The antibody Fv covers a surface of ribosomal protein uL23, from the Patescibacteria group, where two loops rich in hydrophobic residues lie beside a short helix and a strand. The structures and outcomes here all come from prediction, and no affinity has been measured.

Target: MLKILEPLMTEKSLNLASRGWYSFMVNREAKKREIAQRIGAQFKVHVTNVRTISVKGKTTRTGKKRLLKSASPWKKAMVHLKPNEKIDLFAVETPKK

Starting Fv: VH: EVQLVESGGGLIQPGGSLRLSCVVSGFTISDNAMSWIRQAPGKGLEWVSVILNDGSIYYADSVKGRFTISRDSSQNTLYLQMNSLRAEDTAVYYCARIRKSNNAWGQGTLVTVSS VL: DIQMTQSPSPLSASVGDRVTITCQASQDVFDLLNWYQQKPGKAPKLLIHDASSLEAGVPSRFSGSGSGTDFTFTISSLQPEDIATYYCQQRFLGTLTFGGGTKVEIK

Predicted structure:
Amino acid sequence: MLKILEPLMTEKSLNLASRGWYSFMVNREAKKREIAQRIGAQFKVHVTNVRTISVKGKTTRTGKKRLLKSASPWKKAMVHLKPNEKIDLFAVETPKK
Amino acid sequence: EVQLVESGGGLIQPGGSLRLSCVVSGFTISDNAMSWIRQAPGKGLEWVSVILNDGSIYYADSVKGRFTISRDSSQNTLYLQMNSLRAEDTAVYYCARIRKSNNAWGQGTLVTVSS
Amino acid sequence: DIQMTQSPSPLSASVGDRVTITCQASQDVFDLLNWYQQKPGKAPKLLIHDASSLEAGVPSRFSGSGSGTDFTFTISSLQPEDIATYYCQQRFLGTLTFGGGTKVEIK
């Protein structure tokens, strides 16, 4: 089952977004075409390219909370949009008056 | 009627922890992006954190690793867990609903970090 | 984080003057920029969303323009009740950074 967990927000991903590349965490099994179709439909944009990168899971050992985990079920997807298109994460439908 | 009411502010020593709450009414918290914004005395507005309606979370660089935003849909409440507090975290903390339009803000709760 | 540079700060003008405040983003934020008014002791009030769209109930003397990195907020004829601090705020990709603010005072 394809899941798009969240846009990835780092200094690097913000810089890439200024060049039309948007980063997402997606299900490991997600295929490039499915990623393009899902993001295109969800944000009403035209995805022109998709790249995926495997992501290793991390164990955080900071004392009070430890998360024991195996290999991550997720991967990083980078999608490129048609020029002048944007992803608006705050586009919630306004109630009609 | 839309209302947001912050609470949990107070005086805390540096290195301490504090949890802010924001109870909302007039809308369902999980259907909206919710944010914490702070304002140090006599200073400008500073974004702290946001949780989107899909649950995605983002933090300002100045608070990453120290602050945790969360929400409880059953209580219609937004939270900010603040750890490792510093003097520069002293501010009024606002809870806000962020949309394209029709944003709503609470009255703010004061957090003072001082020995 | 995306930096927002706002000018002037502060600003002093007479009633009836045209007031202009500018905001510059450190990267392209498209039209995803808001303008807020804040009066002392009060929470900020959204005036303009998405660079140029006026919020319901906001007087028509307030306007905004721009896209990309350069944005302008204008009060066409300053009124005494417009004494406040004005902030721009971008909302690109889940970040919500504010400009430094412009305190508007009457001469």

Numbering is sequential along each chain. Binder residues are marked HC (heavy chain) or LC (light chain), and unmarked ones are the target's. At the start, F90 sits among HC A33, V50, L52 and I98 and LC R91 and L96. D88 forms salt bridges with HC K100 and LC R91, and K86 with LC D31, while LC F92 and L93 lie against Y22. Each mutant is compared with the parent sequence, meaning the best design so far.

With HC D31S/I57F, the predicted interaction with the target is essentially unaffected, and the parent sequence stays. HC 31, in CDR-H1, goes from grazing V92 to grazing P95, and HC 57, in CDR-H2, makes no lasting contact with either side chain.

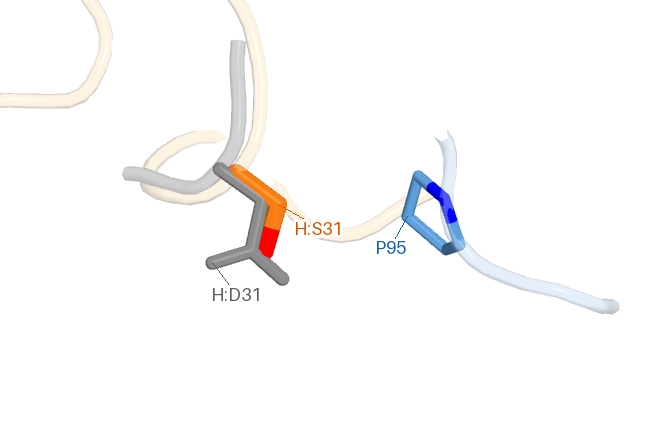
HC D31S near P95, with the old side chain gray, the new one orange and target residues blue. Dashes in these pictures mark polar contacts in a single prediction; only those that persist from model to model count as bonds in the text.

The HC D31S/Y58I mutant is predicted to bind about as well as the parent sequence, which we keep. HC S31 sits clear of the target. Isoleucine at HC 58 still rests on M9 but loses the tyrosine's hydrogen bond to the P7 backbone, so that bond looks dispensable.

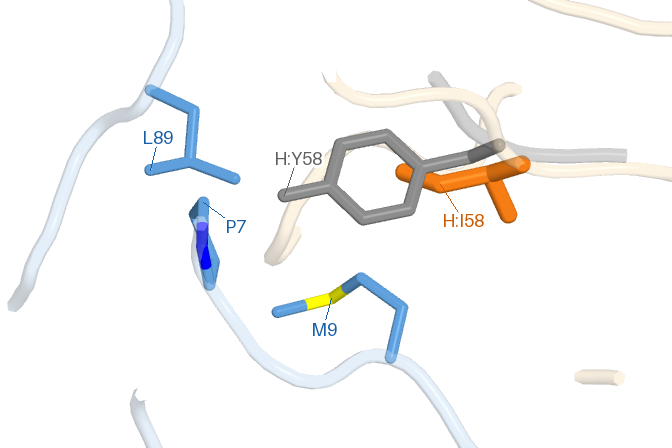
HC Y58I with P7, M9 and L89.

I'd call HC D54W/R99K a winner for predicted binding, and it becomes the parent sequence. The CDR-H2 aspartate has no steady contact, whereas tryptophan lies across P7, F43, L89, V92 and P95, and nearby HC S56 gains a hydrogen bond to E6. HC 99, in CDR-H3, only brushes F90 either way. Covering that hydrophobic patch is the likely explanation, although neither substitution is tested alone.

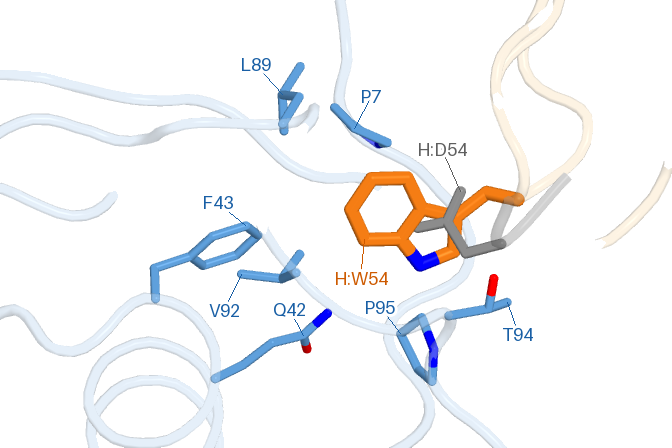
HC D54W with P7, F43, L89, V92 and P95.

The predicted interface of HC W54T/S56R with LC F30T/R91H is far worse, and no reliable pose emerges. These substitutions replace the tryptophan, the serine bonded to E6, the phenylalanine lying along N84 to K86 and an arginine paired with D88. Any of them could contribute.

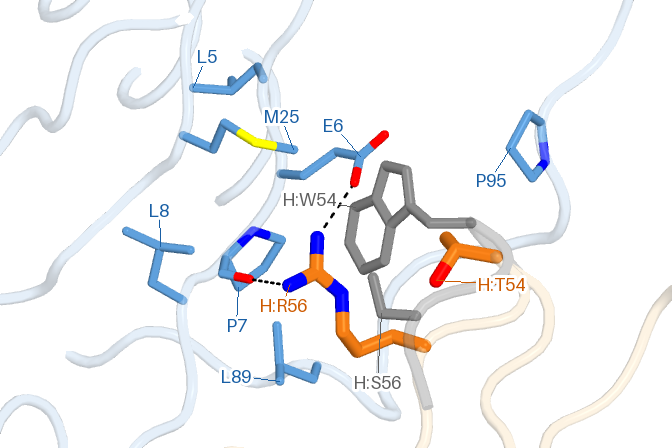
HC W54T/S56R with E6, P7, L89 and P95.

If we introduce HC V50I/Y58E and LC D31K/L32I, predicted binding weakens sharply and the placement becomes uncertain. LC D31K turns the salt bridge with K86 into a pairing of like charges, a plausible culprit. But the side chains beside F90 (HC 50), M9 (HC 58) and K86 and D88 (LC 32) change too.

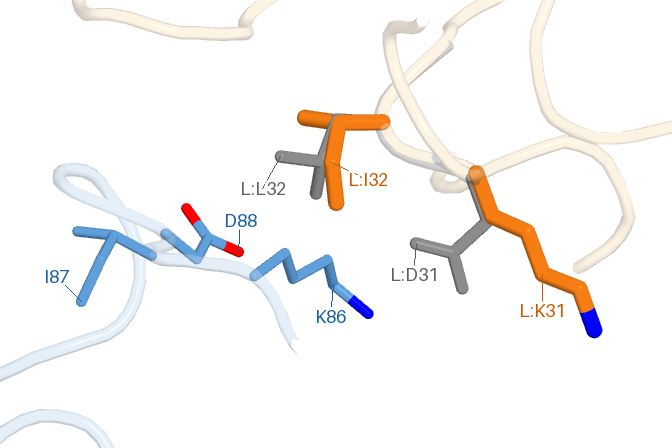
LC D31K/L32I laid onto the parent's pose, beside K86, I87 and D88.

Carrying LC L32P alone, the Fv is severely impaired in predicted binding, with no dependable pose. The CDR-L1 leucine leans on K86 and D88. Proline has less reach and constrains the backbone, so it may both remove that support and distort the loop.

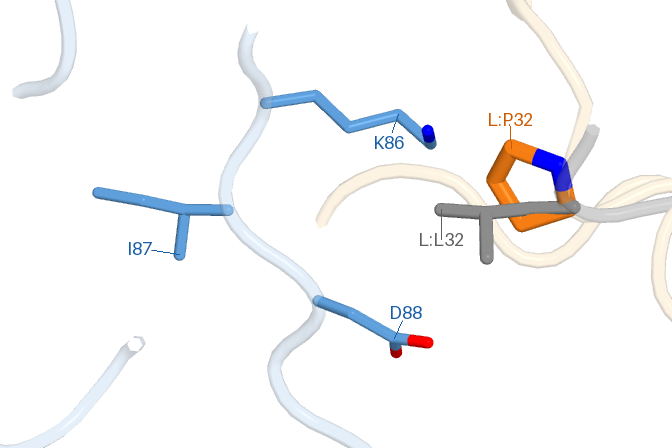
LC L32P beside K86, I87 and D88.

Under LC F30M/D31N/L93Y/G94T, the modelled interaction is strongly disfavoured and the Fv cannot be placed with confidence. CDR-L1 gives up its ring and its charge next to K86. CDR-L3 gains bulk where leucine meets M9, L14 and Y22 and where glycine skims L89 and F90. I can't separate these effects.

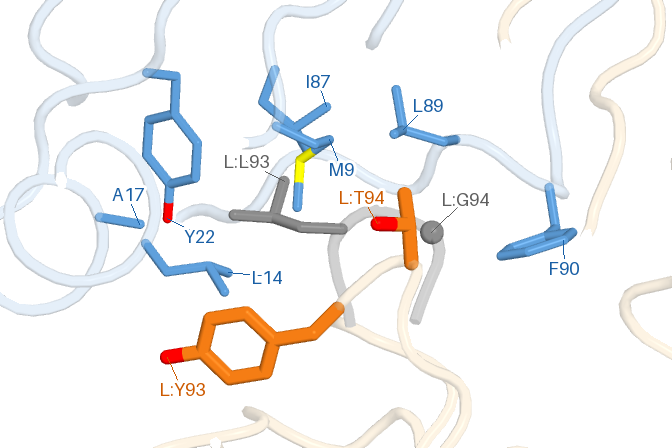
LC L93Y/G94T laid onto the parent's pose, with M9, Y22, L89 and F90.

HC S56N with LC R91K is an equivalent predicted binder, so the parent sequence stands. The asparagine trades serine's hydrogen bond to E6 for one to the P7 backbone, and packs against both residues. The lysine stays on F90 without bridging to D88, so this salt bridge may be expendable, unless the asparagine compensates.

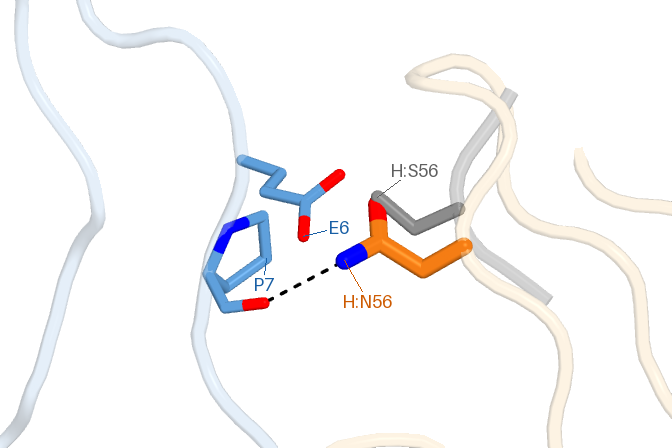
HC S56N with E6 and P7.

I'd count HC S56M with LC Q27L/L32R/F92V a loser in predicted binding. There are new contacts: the methionine lies along I4 to E6, LC L27 meets E11 and L14, and LC R32 bonds to the I87 backbone. However, LC V92 touches L14 instead of the phenylalanine's A17 and Y22, HC W54 leaves P7, and HC K100 loses its bridge to D88. The losses apparently outweigh the gains.

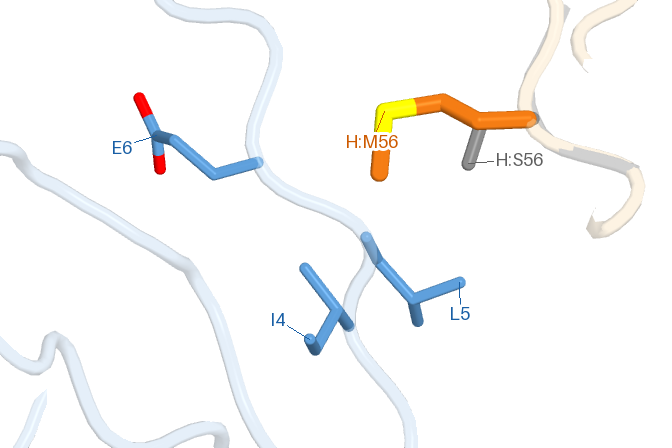
HC S56M with I4, L5 and E6, the old binder laid onto the new pose.

For HC A33K/S56L/Y58Q/K99S, the computed interface is much worse and lacks a convincing pose. My suspicion falls on HC A33K, which puts a long, charged side chain where alanine meets F90. The substitutions near E6, M9 and the edge of F90 could also matter.

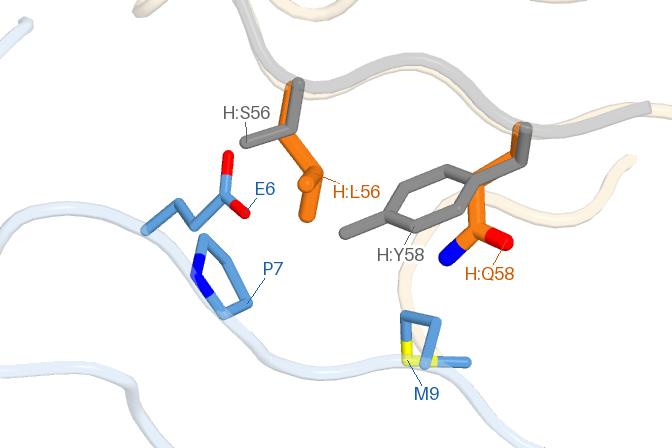
HC S56L/Y58Q laid onto the parent's pose, with E6, P7 and M9.

If HC L52Q and LC R91Q/L93F/G94T go in, predicted binding falls steeply, again leaving the pose unresolved. Glutamines replace two residues lining the F90 pocket, one of them also a partner of D88, while LC 93 and 94 grow beside M9 and L89. A disrupted pocket is plausible, though unproven.

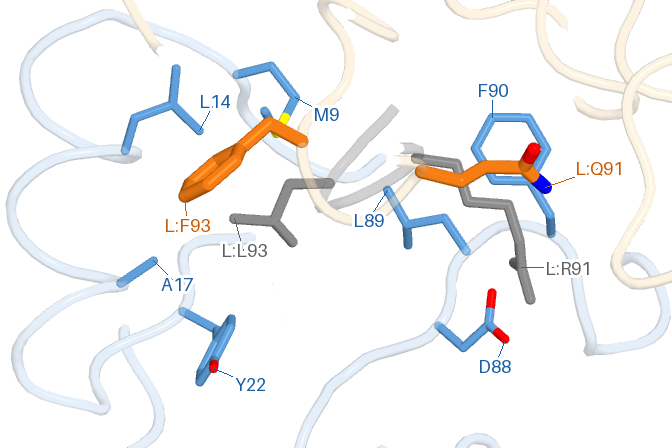
LC R91Q/L93F laid onto the parent's pose, with M9, Y22, D88 and F90.

Carrying HC W54D/K99R/K100R and LC F92H, the Fv is impaired in predicted binding. Its pose shifts, and the restored aspartate merely brushes I4, leaving the tryptophan's patch behind. The histidine makes only glancing contact with Y22 and I87, while HC R100 keeps the bridge to D88. This fits a need for hydrophobic rings at HC 54 and LC 92, without isolating either.

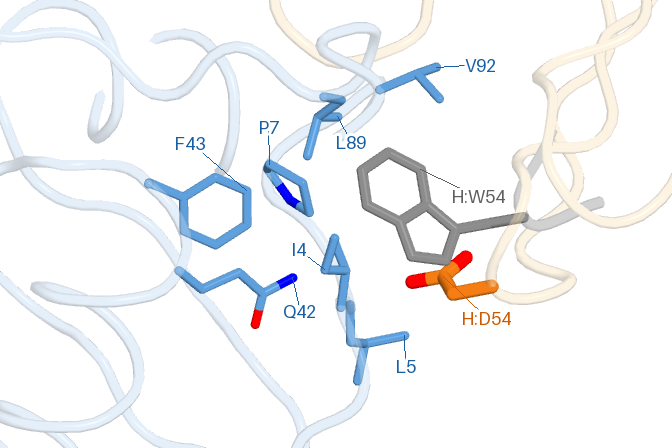
HC W54D with I4, P7, F43, L89 and V92.

With LC L93W, the predicted interaction is strongly favoured, and this mutant becomes the parent sequence. Leucine reaches M9, L14 and Y22. Tryptophan keeps those and adds P7, A17, S23, F24, I87 and L89, apparently filling a hydrophobic recess that leucine only partly occupies. HC S56 loses its bond to E6, but the gain belongs to this single substitution. The earlier tyrosine and phenylalanine both came with other changes, including LC G94T, so they don't rule out aromatics here.

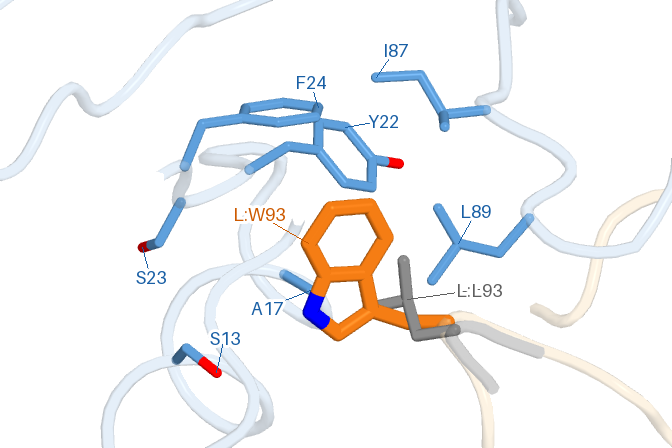
LC L93W with A17, Y22, F24, I87 and L89.

The HC D31K/N53H/Y58A/N102G mutant is a stronger predicted binder and takes over as the parent sequence. The histidine settles on V92, which asparagine only grazes, and the alanine keeps M9 while releasing L14. The lysine skims T94, and HC 102 stays out of contact. LC W93 gives up M9 and gains a hydrogen bond to the L8 backbone, while a salt bridge from HC K64 to E11 disappears. No one substitution can take the credit.

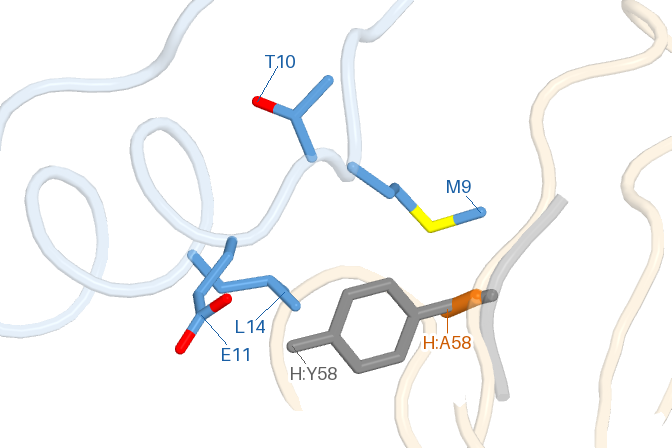
HC Y58A with M9, E11 and L14.

I'd call HC I57F/K99E with LC L32F/L96R a heavy loser in predicted binding, with no trustworthy pose. LC L96R brings charge into the F90 pocket, and LC L32F may crowd K86 and D88. Both seem likelier causes than the HC substitutions, at positions that only skim M9 and F90.

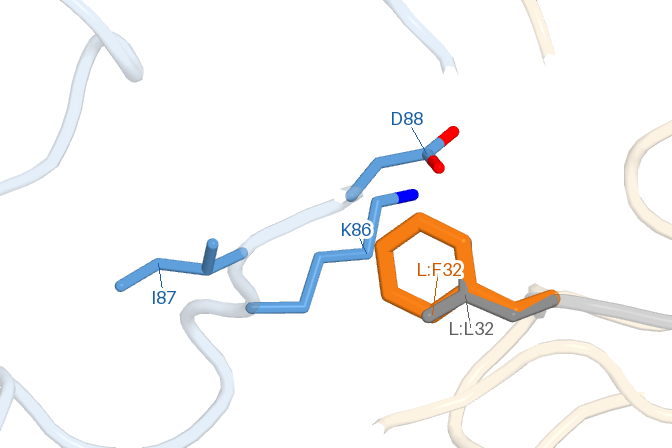
LC L32F laid onto the parent's pose, beside K86, I87 and D88.

The predicted interface for HC I57L/K100R is about equal to that of the parent sequence, which is retained. HC 57 still just brushes M9. The arginine preserves the main-chain hydrogen bond with F90 but loses lysine's bridge to D88 and its contact with A91, evidently at little cost.

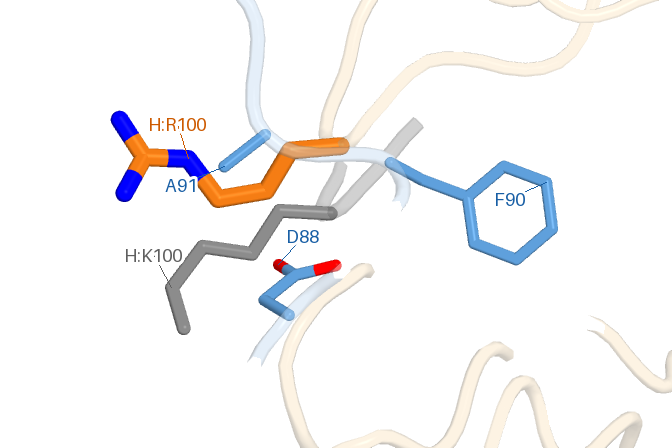
HC K100R with D88, F90 and A91.

If HC I57L is paired with LC W93D, predicted binding drops sharply. Aspartate touches only L14, abandoning the recess and the bond to the L8 backbone. Since HC I57L is tolerated in the previous mutant and still only grazes M9, the likely cause is a small, charged side chain at a site suited to a large hydrophobic one.

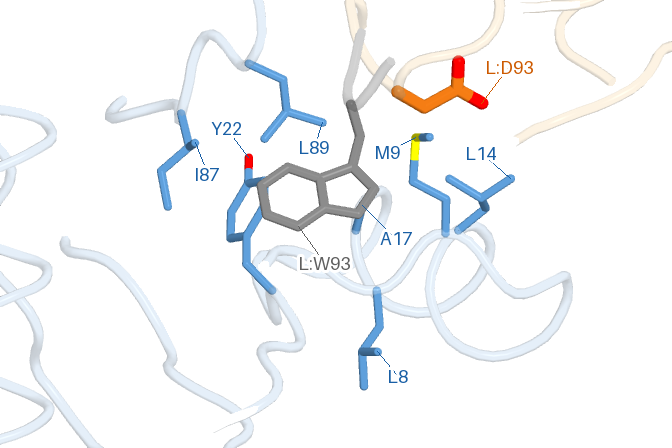
LC W93D with L8, L14, Y22, I87 and L89.

Carrying LC G94L, the Fv is greatly impaired in predicted binding. The leucine packs against M9 and L89, which glycine only skims, and LC W93 adds contacts too. Yet HC L52 loses those same two residues, and HC W54 loses a hydrogen bond to the L5 backbone. I infer that a side chain here displaces CDR-H2 or strains CDR-L3, which would also fit both LC G94T mutants.

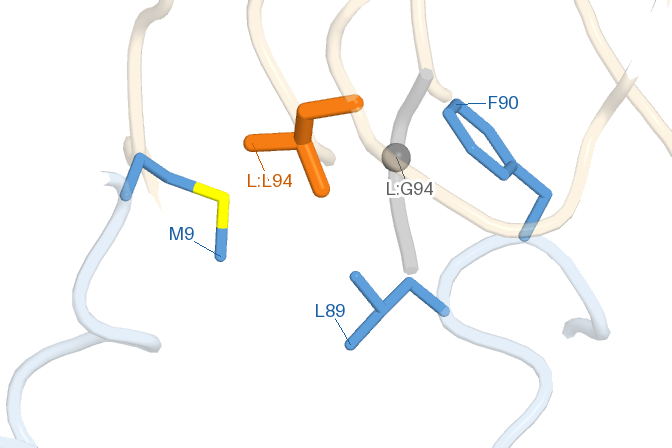
LC G94L with M9, L89 and F90.

The best design overall carries HC D31K/N53H/D54W/Y58A/R99K/N102G and LC L93W. Its modelled interface is confident, and its predicted binding is far better than at the start.

Final Fv: VH: EVQLVESGGGLIQPGGSLRLSCVVSGFTISKNAMSWIRQAPGKGLEWVSVILHWGSIAYADSVKGRFTISRDSSQNTLYLQMNSLRAEDTAVYYCARIKKSGNAWGQGTLVTVSS VL: DIQMTQSPSPLSASVGDRVTITCQASQDVFDLLNWYQQKPGKAPKLLIHDASSLEAGVPSRFSGSGSGTDFTFTISSLQPEDIATYYCQQRFWGTLTFGGGTKVEIK

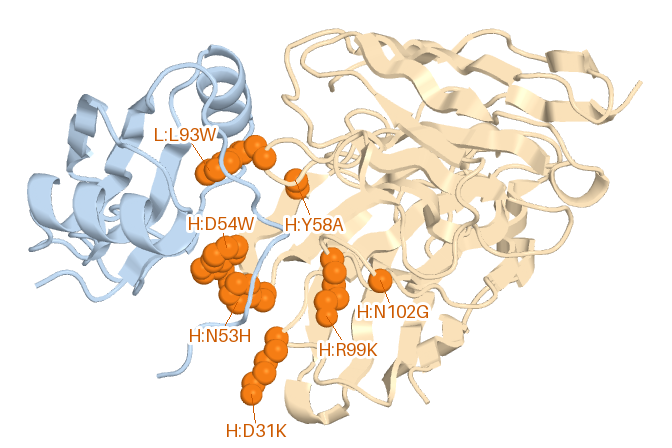
The final complex, with the target pale blue, the binder pale orange and side chains that differ from the start as orange spheres.

On this target, the predictions favour large hydrophobic rings at two sites. The best evidence is for tryptophan at LC 93, in the recess lined by P7, A17, Y22, F24, I87 and L89. Tryptophan at HC 54 also looks valuable, against P7, F43, L89 and V92. Around F90, they favour keeping the nonpolar lining of HC A33, V50, L52 and I98 and LC L96, and likewise LC F92 on Y22, though this rests on contacts and combined mutants.

Beside K86 and D88, the favoured arrangement keeps LC F30, L32 and an acidic LC 31, with basic residues at LC 91 and HC 100, although either bridge to D88 can apparently be lost individually. HC 31, 57 and 58 are more forgiving. The predictions argue against proline at LC 32, aspartate at LC 93, added bulk at LC G94 and, less certainly, new charges in the F90 pocket.